The target is leucine-responsive regulatory protein.

Target sequence: MDTQTAGPLFNLTEKDRQLLGLLQANAREPTASLARKLEVSRSSVQERITRLEKAGVITGYSVRIDQNRLQQTINCFTMTSCTNKSYTDVMTSLRKMDSVQAVYAVSGESDFIIHLATPTLSELNAELTRINMIKGVAHTASHIVMETKFSRKLTV

Starting binder sequence: SSPFAKRALREMQKKMRKLADKSYDEVIKAFRKYVKKVAKALKKNGETRFANRVERKLNEAADFIKKQIKEGKIKDSALLVNLLNIFIPSFIQ

Nothing here rests on measurement: every structure and every effect on binding is a computed prediction.

The first design makes the mutation K75E in a binder loop, where Lys75 only grazes the target's Ser122. The predicted interface is better than that of the starting binder. Glu75 also just brushes Ser122, so the contacts do not explain the gain, although the switch from positive to negative charge may suit the surroundings. K75E is kept in the parent sequence, meaning the best design so far, on which each new mutation is made and against which it is judged.

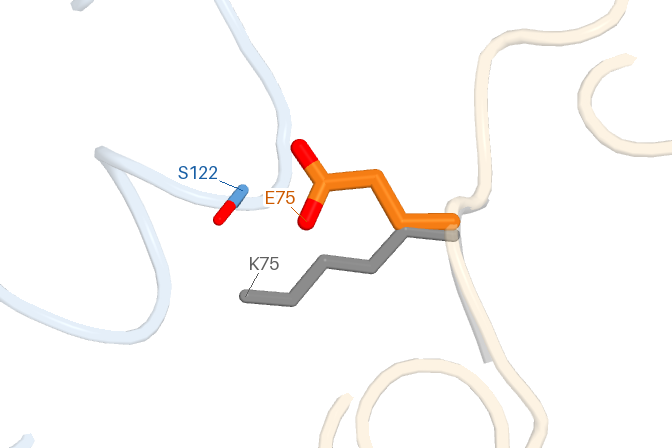
K75E is shown beside the target's Ser122, with the old side chain in gray, the new one in orange and the target in blue. The close-ups each come from a single predicted structure, whose polar contacts are dashed; some don't hold up in repeat predictions, and the text doesn't count them.

F64P changes the binder's third helix, where Phe64 rests against the target's Ile144 and Met146. This variant's predicted grip on the target is far looser than before, and it cannot be placed on the target with confidence. Proline removes the aromatic ring and also lacks the backbone NH that a helix uses for hydrogen bonding, so either lost packing or a distorted helix could be responsible. The parent sequence keeps Phe64.

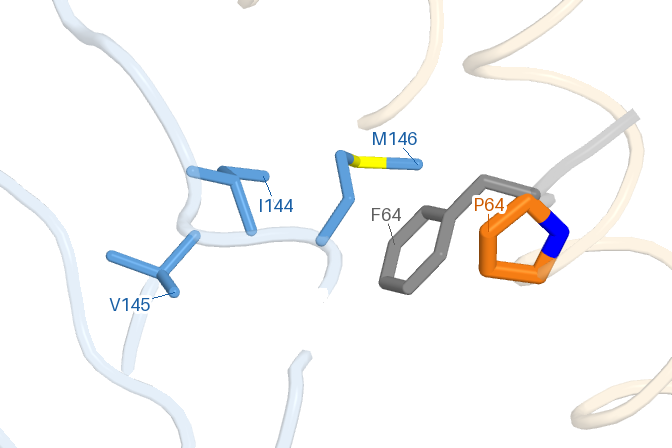
F64P is shown with the target's Ile144, Val145 and Met146.

F64S replaces the same ring, next to the target's Ile144 and Met146, with a small polar side chain. The mutation seems to diminish predicted affinity sharply, and again no reliable bound arrangement emerges. Serine is much less disruptive to a helix than proline, which suggests that losing the large hydrophobic side chain is damaging in itself. The mutation is dropped.

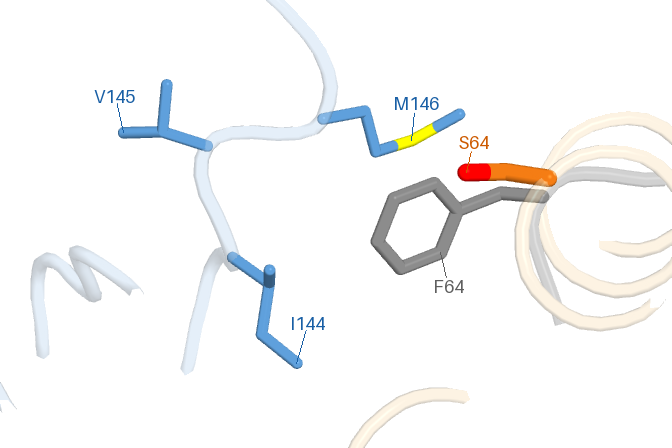
F64S is shown near Ile144, Val145 and Met146 of the target.

In the binder's fourth helix, L83P replaces a leucine that lies against the target's Leu121. Following this mutation, the binder is expected to hold the target far less tightly. Its position is too uncertain for new contacts to be read. Proline probably both removes a hydrophobic contact and disturbs the helix that presents the binder's Leu79, Ile86 and Phe87 to the target. Leu83 stays.

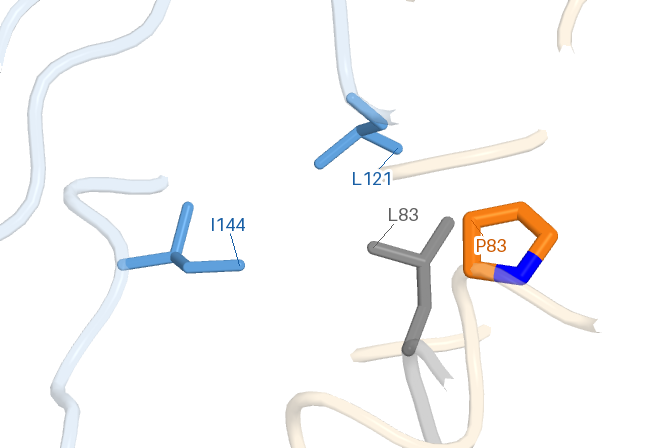
L83P is shown with the target's Leu121 and Ile144.

F64W puts tryptophan in place of the binder phenylalanine that meets the target's Ile144 and Met146. Given this mutation, binding is expected to improve. Trp64 keeps both contacts, reaches the target's Leu121 and forms a hydrogen bond to the backbone of Met146. The likely advantage is that its indole ring offers a broader hydrophobic face together with an NH donor, which the phenylalanine side chain lacks. F64W joins K75E in the parent sequence.

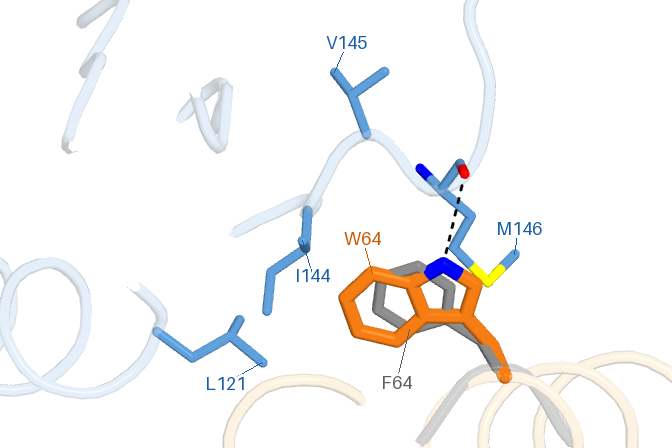
F64W is shown among the target's Leu121, Ile144, Val145 and Met146.

One residue along the binder's third helix, I65L changes an isoleucine that has no lasting contact with the target. The modelled interface is about as good as that of the parent sequence. Leu65 makes no steady contact either, and exchanging similar hydrophobic residues outside the interface presumably alters little. Ile65 is retained.

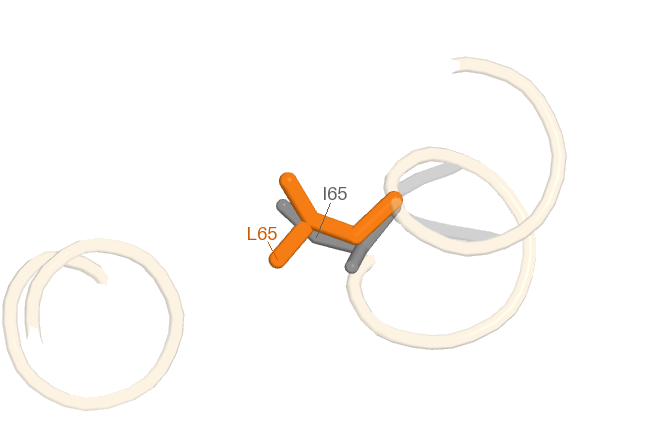
I65L is shown with no target residue close enough to be drawn.

K73Y falls in a binder loop, where Lys73 lightly touches the target's Gln72 and Leu121. The variant's predicted grip is hardly tighter or looser than before. Tyr73 settles against Gln72, while the glancing contact with Leu121 disappears. A ring lying on a polar side chain may simply add too little to matter, and the mutation is not carried forward.

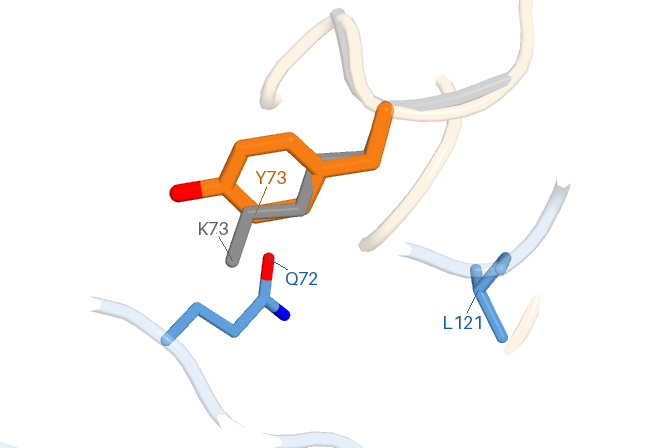
K73Y is shown with the target's Gln72 and Leu121.

I86Y enlarges a residue in the binder's fourth helix, where Ile86 contacts the target's Leu128 and Ile144. The mutation seems to leave predicted affinity about intact. Tyr86 keeps Leu128, gives up Ile144, and both leans on and hydrogen bonds to the target's Asn125. The binder's Asn82 gains a hydrogen bond to Asn125 as well. These additions may only offset the lost packing, since polar groups must give up bonds to water in order to pair with each other. The parent sequence is unchanged.

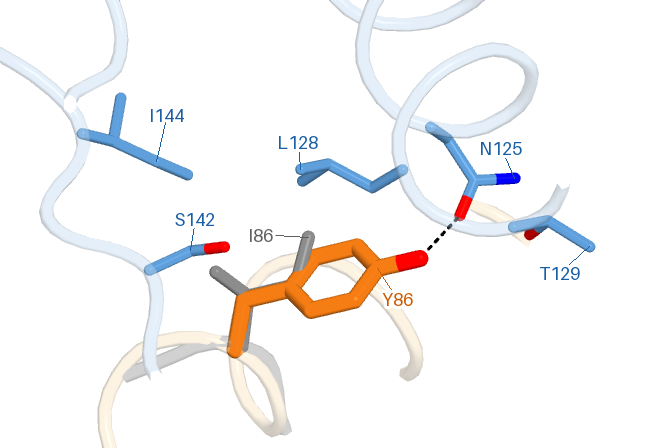
I86Y is shown with the target's Asn125, Leu128, Thr129, Ser142 and Ile144.

I86P puts proline at the same site, replacing the isoleucine that sits against the target's Leu128 and Ile144. After this change, the binder is predicted to bind much less tightly, and no trustworthy complex is obtained. Because the position accepts a side chain as different as tyrosine, a distorted fourth helix is a plausible cause, though lost packing may contribute. The mutation is discarded.

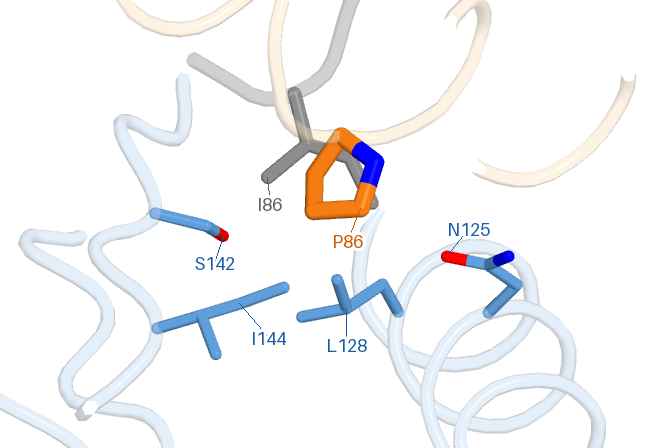
I86P is shown with the target's Asn125, Leu128, Ser142 and Ile144.

I86L exchanges that isoleucine, still in contact with the target's Leu128 and Ile144, for its isomer. With this mutation, expected binding is essentially unaltered. Leu86 holds on to Leu128 but not Ile144. Leucine and tyrosine thus share the Leu128 contact, suggesting that hydrophobic cover there matters more than the exact shape of the side chain. Ile86 remains in the parent sequence.

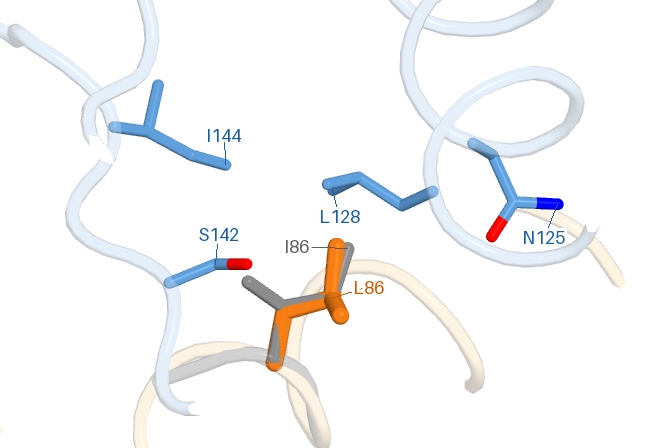
I86L is shown near Asn125, Leu128, Ser142 and Ile144 of the target.

Further along the binder's fourth helix, P89G removes a proline that rests on the target's Ala141. The computed interface is better than that of the parent sequence. Gly89 scarcely reaches Ala141, but the binder's Phe87 now makes contact with the target's Met146. Releasing proline's backbone constraint may let this part of the helix settle more favorably, so that the benefit arises at a neighboring residue. P89G is carried forward with K75E and F64W.

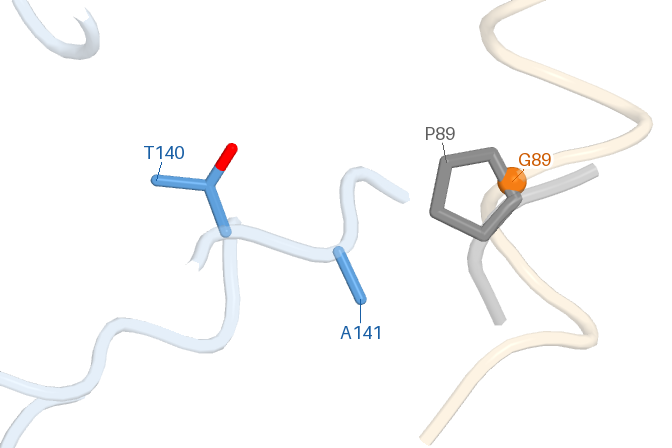
P89G is shown with the target's Thr140 and Ala141.

Q68M alters the binder's third helix, where Gln68 lies against the target's Leu121. This variant's modelled grip is about as tight as before. Met68 touches the same leucine. The methylene groups of glutamine may already supply the packing available here, leaving little for a more hydrophobic side chain to add. Gln68 is kept.

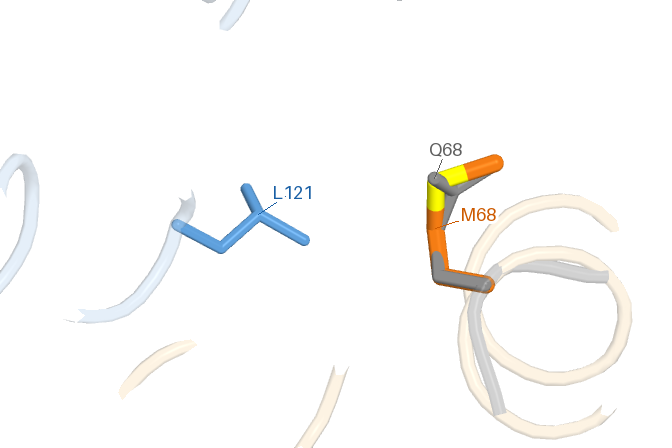
Q68M is shown beside the target's Leu121.

W64M replaces the binder's Trp64, which in the current parent sequence presses against the target's Leu121 and Met146 and hydrogen bonds to the Met146 backbone. The mutation appears to reduce predicted affinity greatly. Met64 retains only the packing against Met146, and the binder's Leu79 also loses its contact with Leu121. Hydrophobic character alone therefore seems insufficient: a slim, flexible methionine supplies neither the broad ring nor the donor of tryptophan. Trp64 stays.

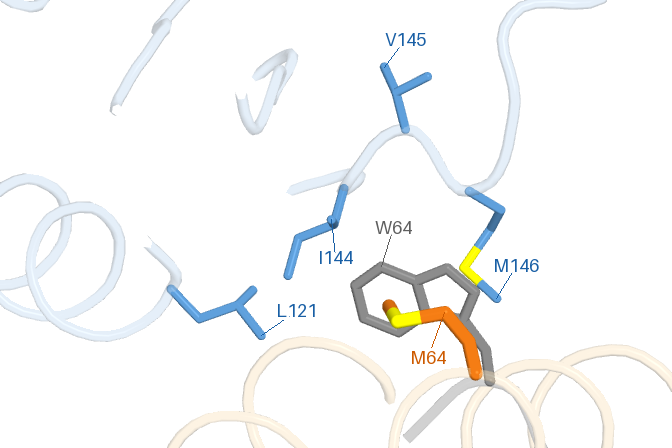
W64M is shown with the target's Leu121, Ile144, Val145 and Met146.

The loop mutation K73Y comes up again, now in a parent sequence that carries P89G and in which Lys73 hydrogen bonds to the target's Gln72. Following the mutation, the binder is predicted to bind about as tightly as the parent sequence. Tyr73 lies against Gln72 without that bond, and the binder's Ile74 gains contact with the target's Leu121. The gains and the loss plausibly cancel, and Lys73 is retained.

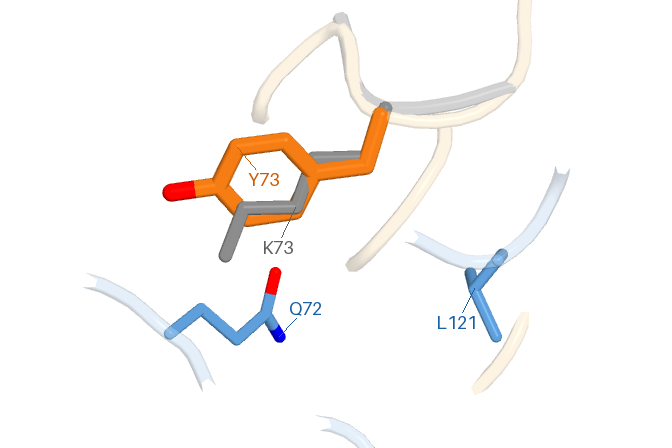
K73Y is shown near Gln72 and Leu121 of the target.

I86N introduces a polar amide into the binder's fourth helix, where Ile86 now contacts the target's Leu128, Ser142 and Ile144. Given this mutation, binding is expected to be diminished. Asn86 only skims the target's Asn125, Leu128 and Ser142. Unlike leucine and tyrosine, it fails to sit firmly on Leu128, which supports the idea that this site needs a substantial nonpolar surface. The mutation is not kept.

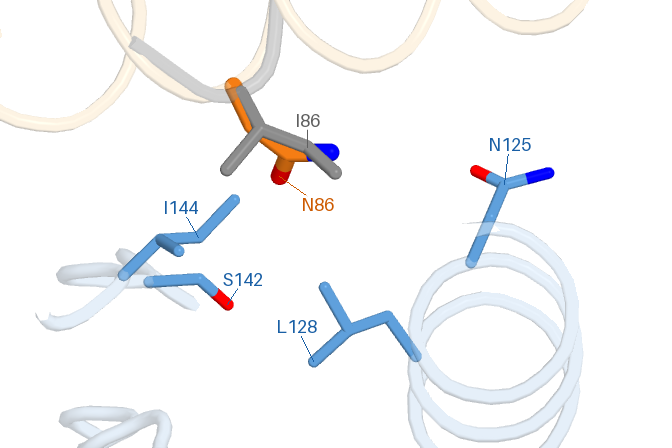
I86N is shown with the target's Asn125, Leu128, Ser142 and Ile144.

R7K lies in the binder's first helix, where Arg7 has no persistent contact with the target. The predicted interface is roughly equal to that of the parent sequence. Lys7 preserves the positive charge and likewise stays out of the interface, which probably explains the result. Arg7 remains.

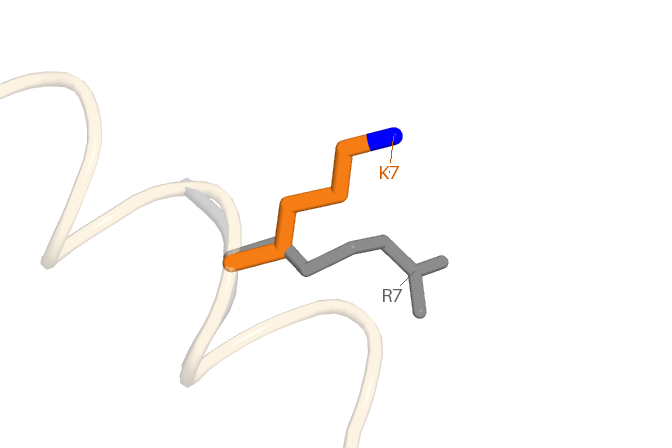
R7K is shown without target residues, as none lies near enough to be drawn.

The best design overall carries K75E, F64W and P89G. It is predicted to bind far better than the starting binder, and its interface is modelled with confidence.

Final binder sequence: SSPFAKRALREMQKKMRKLADKSYDEVIKAFRKYVKKVAKALKKNGETRFANRVERKLNEAADWIKKQIKEGKIEDSALLVNLLNIFIGSFIQ

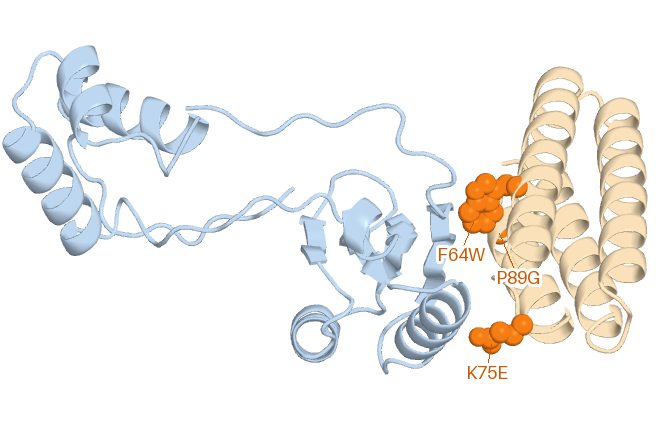
The whole final complex is shown with the target in pale blue, the binder in pale orange and the side chains changed by K75E, F64W and P89G as orange spheres.

The predictions favor a binder whose third and fourth helices cover the target's hydrophobic Leu121, Leu128, Ile144 and Met146. Binder position 64 does best with a large aromatic residue, especially tryptophan, which can also hydrogen bond to the Met146 backbone. Position 86 calls for enough nonpolar bulk to cover Leu128, with isoleucine, leucine and tyrosine faring about equally. The binder's Leu79, Leu83 and Phe87 complete this hydrophobic face, although only Leu83 is varied here, and only to proline. Glutamine and methionine serve similarly at position 68, and glycine is preferred to proline at 89.

Around that core, the final model has hydrogen bonds from the binder's Lys73, Glu75 and Ile92 backbone to the target's Gln72, Ser122 and His139, respectively, while the binder's Asn82 and Ser90 rest on the target's Asn125 and His143. Glutamate is favored over lysine at position 75, whereas 73 accepts lysine or tyrosine. The predictions argue against proline at helical positions 64, 83 and 86, against serine or methionine in place of the ring at 64, and against a small polar residue such as asparagine at 86.